# Substitutions in a minibinder against S-adenosylmethionine decarboxylase

A tryptophan on a β-strand marked the binding site, a sheet surface that also carried histidines, phenylalanines and several charged side chains. The target was bacterial S-adenosylmethionine decarboxylase proenzyme, and the binder was a 71-residue minibinder.

Target sequence: MSIGIHVLGELYGIDRQTLSYVENIEPRIWKVVQECHLNVLTSAFHQFQPVGVTGFFLLAESHLSLHTWPEKSCLALDVFSCGSAEQAVRAFDAIVRELAPTEVDRRILDRGRLWTSRAVSSSAPYRVVGEACGRS

Starting binder: GKSQVDKIEDFVEDNYDDLLELIREYRDDPIELLFRARDYLEENADPGDGFGEPENLTIFLSDVLMLWVSN

In silico complex, binder last:
Amino acid sequence: MSIGIHVLGELYGIDRQTLSYVENIEPRIWKVVQECHLNVLTSAFHQFQPVGVTGFFLLAESHLSLHTWPEKSCLALDVFSCGSAEQAVRAFDAIVRELAPTEVDRRILDRGRLWTSRAVSSSAPYRVVGEACGRS
Amino acid sequence: GKSQVDKIEDFVEDNYDDLLELIREYRDDPIELLFRARDYLEENADPGDGFGEPENLTIFLSDVLMLWVSN
Repeated sequence: MSIGIHVLGELYGIDRQTLSYVENIEPRIWKVVQECHLNVLTSAFHQFQPVGVTGFFLLAESHLSLHTWPEKSCLALDVFSCGSAEQAVRAFDAIVRELAPTEVDRRILDRGRLWTSRAVSSSAPYRVVGEACGRS
Repeated sequence: GKSQVDKIEDFVEDNYDDLLELIREYRDDPIELLFRARDYLEENADPGDGFGEPENLTIFLSDVLMLWVSN
């Protein structure tokens, strides 16, 4: 049906200094990546001025990315996996534990119908919409 | 009513060739690719769609990374 699971979330109430600077957040994300034994192919972090961070990790079968809005005490996190939904959820939840937000809005989406269509369908880019992706 | 995810996927589909061009141009610099993709979204999306909000930007940039990996 889908070829990927996307665990998305907005994490609120994280310390503003943690969200503001690459030097404060990158080591904490790396700690989680290593504890979860994720196989990192490449990673990059960017420091916005005056504050704010975007980072991503390309993993063997997935990716993890984050974007911060320190003024809102908010971090947007996504973990996408073509393979193990359990790994994606575990990684997401481990980052939540590391960053200790006061509120988490997590969603799990079936994604990749567009990519599946490219592999097996003449209608790329194409979505098969409806109940197939775990949304109502 | 369309969900924000559906709107973002429509945007990616409607602008597919442009996004592939960005990916090809910034193939070896994925951070710059994400900056350029964000600029592209800002320049080409309807301001009323709210794609600059954290979750929506995250979803869009995730799609760009997926295209980057796939191409």

All structures and outcomes here came from prediction, not from measurement. Each design was built on the best design so far, and its substitutions were carried forward only if it improved on that design. Substituted residues are always the binder's.

1. I59->F, D63->Y and M66->V changed helix 3, where I59 had touched target L8, D63 had paired with target R111, and M66 had met target H63, F80 and W115. The binder's predicted hold loosened. No reliable pose emerged, but losing the salt bridge and shortening the methionine were plausible costs.

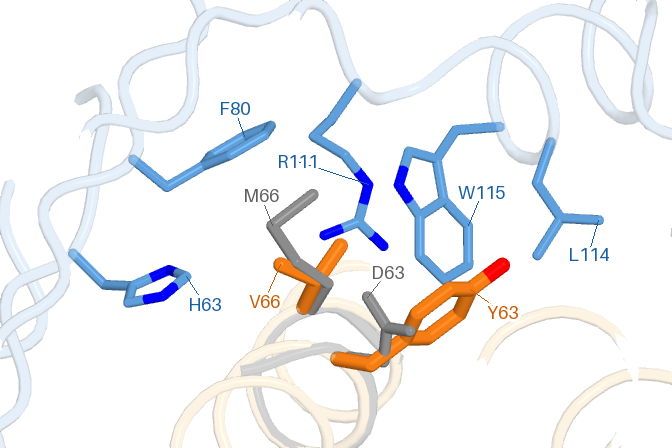
M66->V and D63->Y laid onto the earlier pose, with old side chains gray, new ones orange, and target H63, F80, R111 and W115 blue. Here and below, any dashes link polar atoms that lie close in one sampled model; the description keeps to bonds found in a majority of the models.

2. G52->N altered a loop residue without steady contacts, and S62->T a serine hydrogen-bonded to target H6 and H63. Predicted engagement remained steady. T62 bonded to target H6 and D78, suggesting that either hydroxyl side chain suited this polar patch.

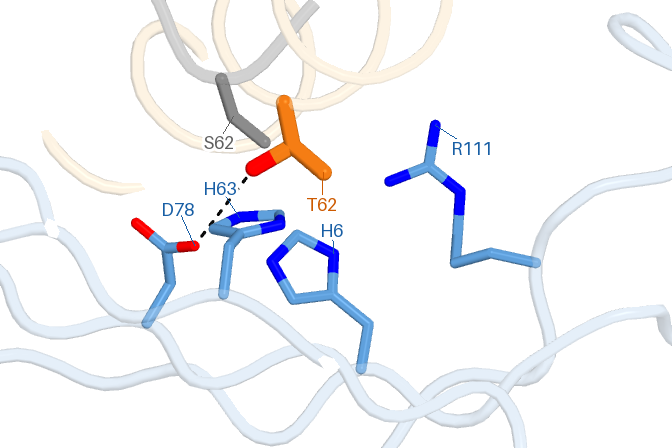
S62->T beside target H6, H63, D78 and R111.

3. E55->A removed a glutamate that had paired with target R107 but lay near the acidic target E10 and D105, while L67->V shortened a residue resting on target W115. The binder was predicted to grip just as firmly. A55 still touched target E10, and V67 target W115. Relief of repulsion may have offset the lost salt bridge.

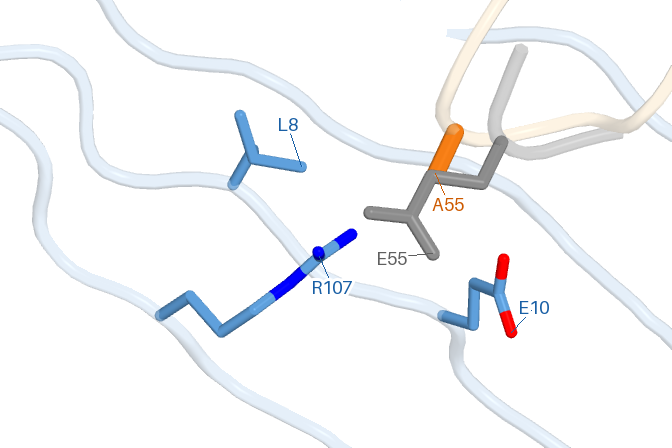
E55->A beside target L8, E10 and R107.

4. P30->K in helix 2, with L61->I and L67->Q in helix 3, replaced residues lying against target F56, H67 and W115, respectively. The modelled complex was far looser than with the best design so far. It had no dependable pose; putting polar groups at two nonpolar contacts was a possible cause.

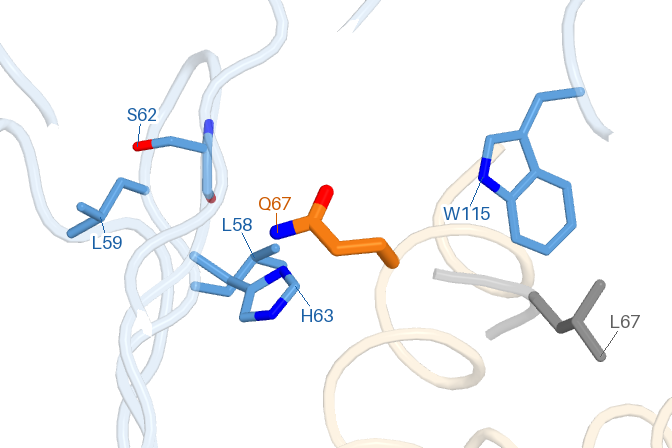
L67->Q laid onto the earlier pose, near target L58, H63 and W115.

5. E13->N in helix 1 and R38->Q in helix 2 changed residues that had only grazed target L114 and F48, respectively. The result was a comparable predicted hit. N13 bonded to the backbone of target R113 and touched target R118, while Q38 had no steady partner. These peripheral contacts seemed to matter little.

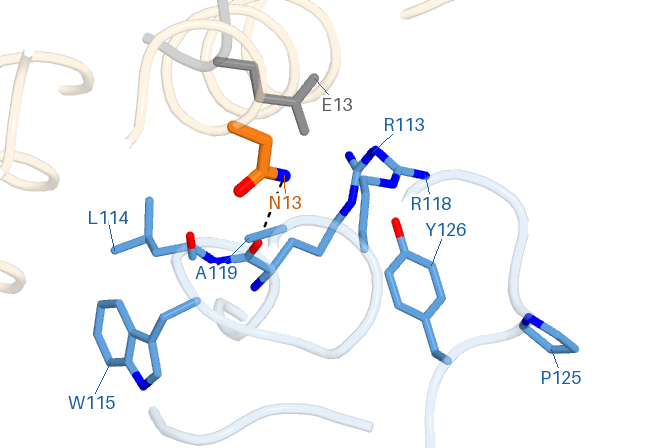
E13->N near target R113, L114 and R118.

6. L65->A and L67->M replaced leucines that had covered target F56 and H63, and target W115, respectively. This binder underperformed the best design so far in prediction and could not be placed reliably. Since position 67 had tolerated valine, lost bulk at 65 was the likelier cause.

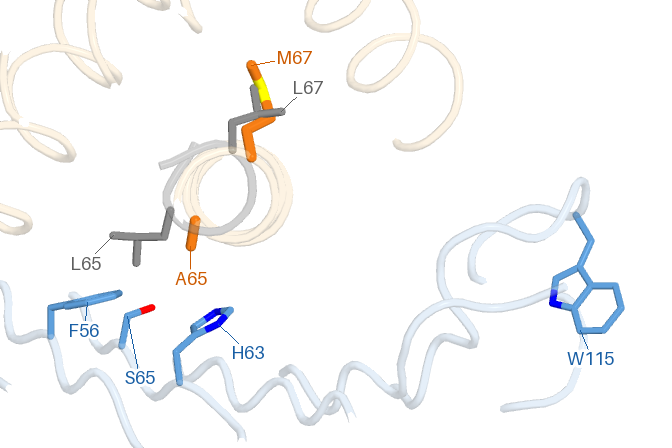
L65->A and L67->M near target F56, H63 and W115.

7. P54->M, E55->V and L61->S changed the proline against target W69 and C74, the glutamate paired with target R107, and the leucine on target H67. The predicted hold was essentially unchanged. The pose shifted: M54 reached target E10, W69 and A76, V55 made only glancing contacts, and S61 made no steady ones. The methionine's packing may have compensated for the losses.

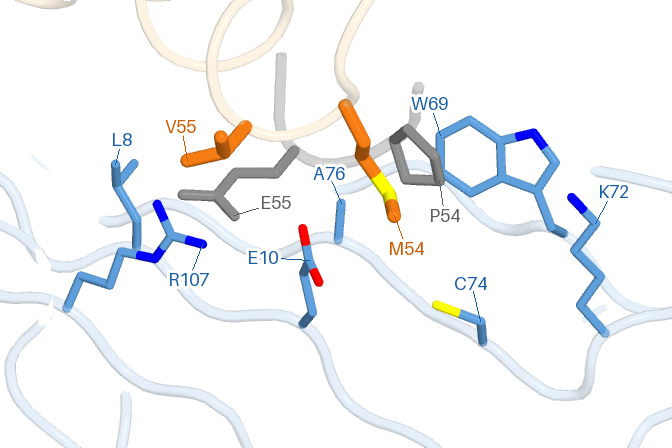
P54->M and E55->V near target E10, W69, A76 and R107.

8. E9->L, L61->V and D63->F removed both salt bridges to target R111 and shortened the leucine on target H67. Predicted engagement faded. The pose was uncertain, but leaving the arginine without either acidic partner probably contributed.

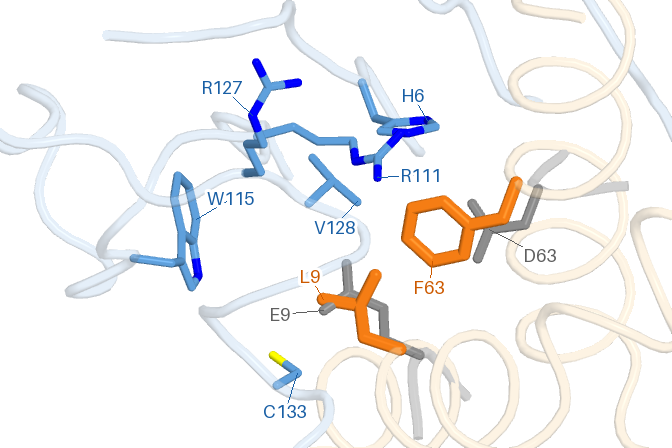
E9->L and D63->F near target H6, R111 and W115.

9. E55->N, L65->I and V69->H changed residues touching target E10 and R107, target F56 and H63, and target L58, respectively. The binder was expected to grip about as firmly as before. N55 hydrogen-bonded to target E10, and the other two kept their partners. Isoleucine apparently supplied enough nonpolar bulk at 65.

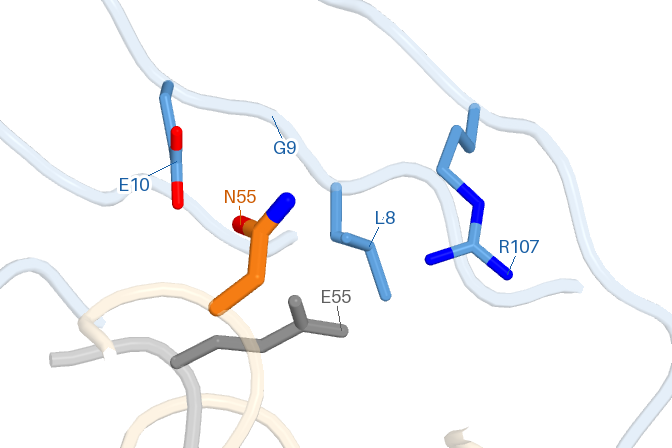
E55->N beside target L8, G9, E10 and R107.

10. E55->K reversed the charge beside target E10 and R107, and T58->S removed a methyl from a residue lying on target H67 and D78. The modelled complex was about as tight as before. K55 kept the backbone hydrogen bond to target E10, while S58 only brushed its neighbours. Mixed target charges around position 55 may explain why neither sign stood out.

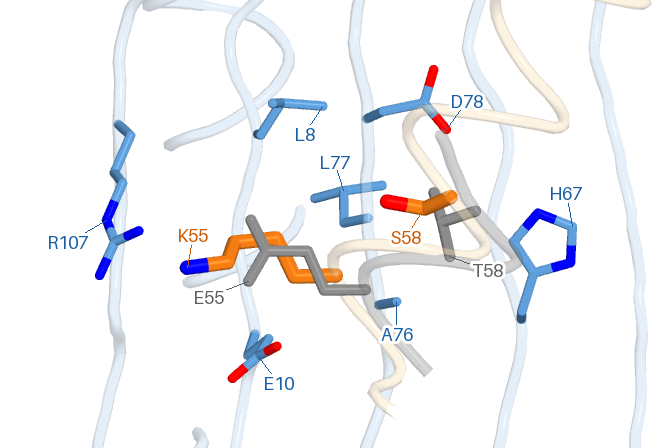
E55->K and T58->S near target E10, H67, D78 and R107.

11. E13->D and Y16->R altered helix 1, where E13 had grazed target L114 and Y16 had leaned on target R118. Prediction gave a hit comparable to the best design so far. Both new residues made only faint contacts, so the tyrosine's packing appeared dispensable.

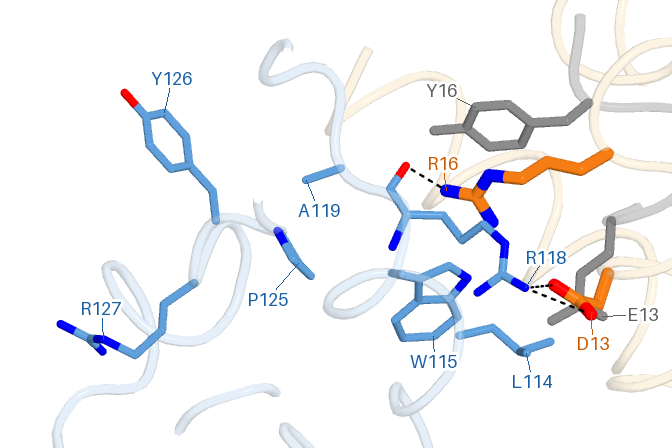
E13->D and Y16->R near target L114, R118 and A119.

12. F35->R replaced a helix 2 ring lying against target H46 and F48, and D63->F removed a partner of target R111. The binder was predicted to underperform the best design so far. No trustworthy pose resulted. A charge on the aromatic patch, the missing salt bridge, or both could have been responsible.

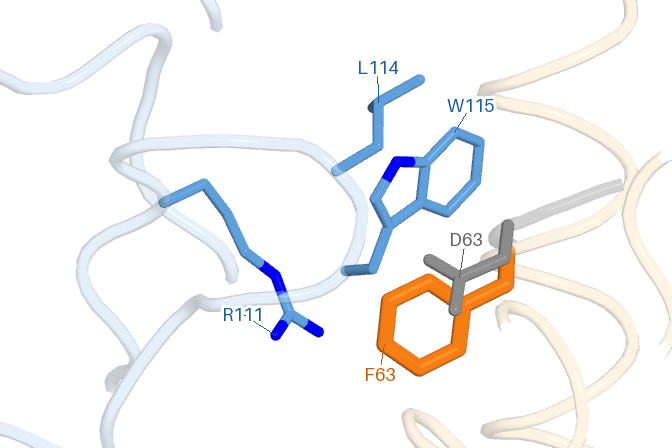
D63->F near target R111, L114 and W115.

13. A45->S, E55->M and V69->A changed a loop residue without steady contacts, the glutamate beside target E10 and R107, and the valine on target L58. The predicted hold tightened, and all three substitutions were carried forward. M55 lay along target L8, G9, E10 and R107 and kept the backbone hydrogen bond, while A69 still reached target L58. Binder V5 gained contact with target R111, and binder S62 a bond to target D78. Broader packing without charge repulsion at 55 plausibly helped, although that substitution was never tested alone.

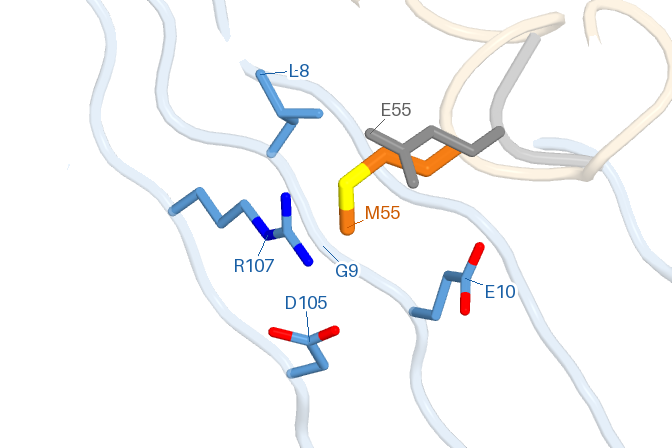
E55->M beside target L8, G9, E10, D105 and R107.

14. R38->E, M55->Q and M66->S replaced an arginine skimming target F48 and W69, the methionine spanning target L8 to E10 and R107, and the methionine on target F80. Predicted engagement weakened. Q55 kept only its backbone bond, S66 scarcely reached the target, and E38 had no steady contact. Lost packing from both methionines was a likely reason.

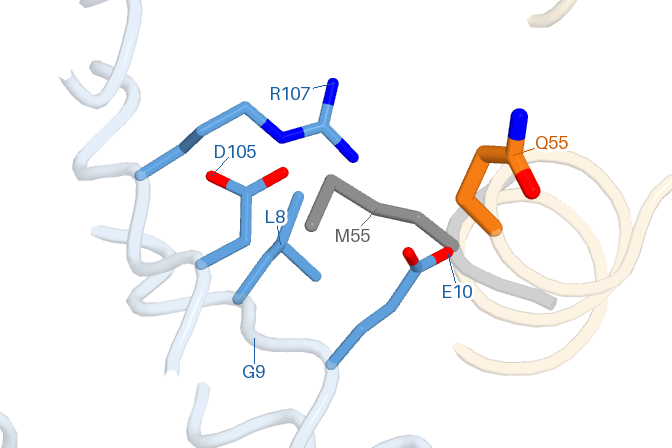
M55->Q beside target L8, G9, E10, D105 and R107.

15. F35->L and L41->A reduced two helix 2 side chains; F35 had touched target H46 and F48, whereas L41 had no steady target contact. The binder was predicted to grip far more firmly, and both substitutions were carried forward. L35 kept the same partners, and binder I31 gained contact with target F45. The helix may have settled better, but the contacts did not explain so large a gain or show which substitution caused it.

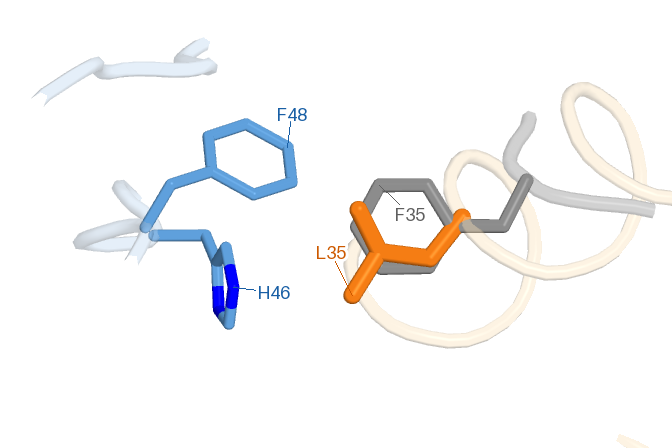
F35->L beside target H46 and F48.

16. V5->I, M55->W and L61->K changed a helix 1 valine grazing target L109 and R111, the methionine along target L8 to E10, and the leucine on target H67. The modelled complex was far looser. I5 and W55 both packed against the target, and K61 bonded to target T54 and the backbone of target L66. However, the pose shifted, and binder P54, L57 and T58 each lost a contact. Accommodating the large ring or the lysine may have displaced helix 3.

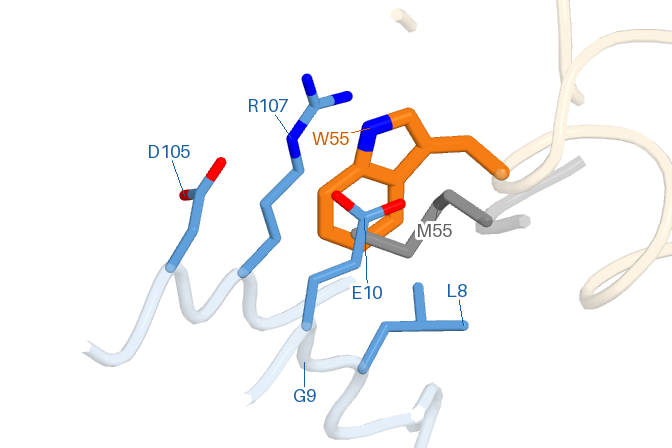
M55->W beside target L8, G9, E10, D105 and R107.

17. T58->I, I59->L and L65->R replaced residues on target H67 and D78, target L8, and target F56 and H63, respectively. This was a far weaker predicted hit than the best design so far. All three kept those partners, but the binder moved: its I31 left target F45 and F56, and its S62 lost the bond to target H63, which now bonded to binder R65. The arginine, or extra nonpolar bulk beside target D78, may have forced the shift.

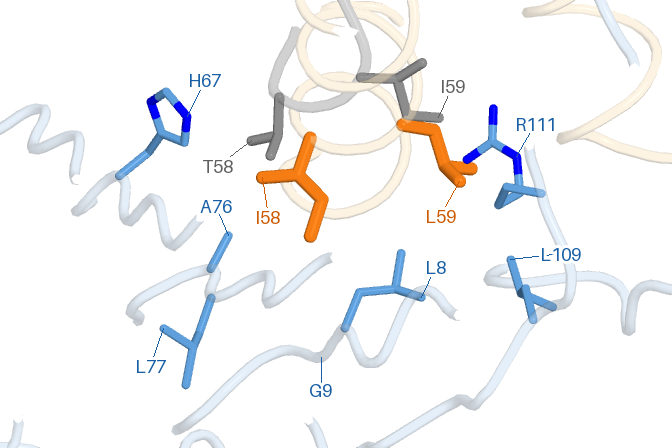
T58->I and I59->L near target L8, H67 and A76.

The best design overall was design 15, predicted to bind far better than the start. It carried F35->L, L41->A, A45->S, E55->M and V69->A.

Final binder: GKSQVDKIEDFVEDNYDDLLELIREYRDDPIELLLRARDYAEENSDPGDGFGEPMNLTIFLSDVLMLWASN

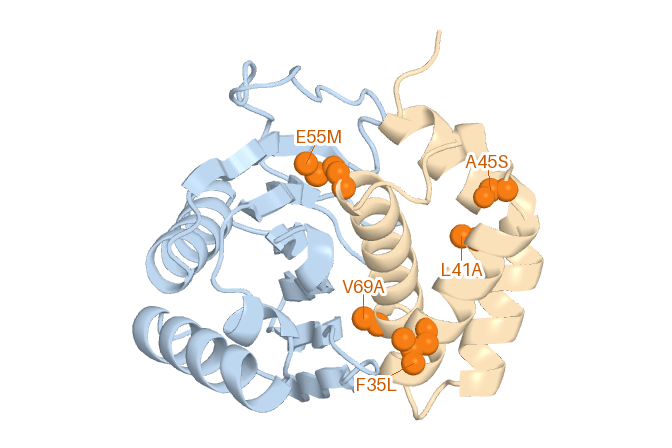
The whole final complex, with the target pale blue, the binder pale orange, and side chains differing from the start as orange spheres.

The predictions favored a binder that laid helices 2 and 3 across the target's sheet with mostly medium-sized nonpolar side chains. On helix 2, binder P30, I31 and L35 covered the patch around target H46, F48 and F56. On helix 3, they favored methionine at 55, leucine or isoleucine at 65, and methionine at 66, supported by binder P54, L57, T58, I59, L61 and W68. The favored polar contacts were a hydroxyl at binder position 62, facing target H6 and H63, and acids at 9 and 63, facing target R111. Binder positions 13, 16 and 69 tolerated change, and 55 accepted several alternatives to glutamate.

Designs fared worse in prediction with an aromatic at binder position 63, a shortened side chain at 65 or 66, tryptophan at 55, or a positive charge at 30, 35, 61 or 65. Each of these came with other substitutions, so they were patterns to avoid rather than isolated causes.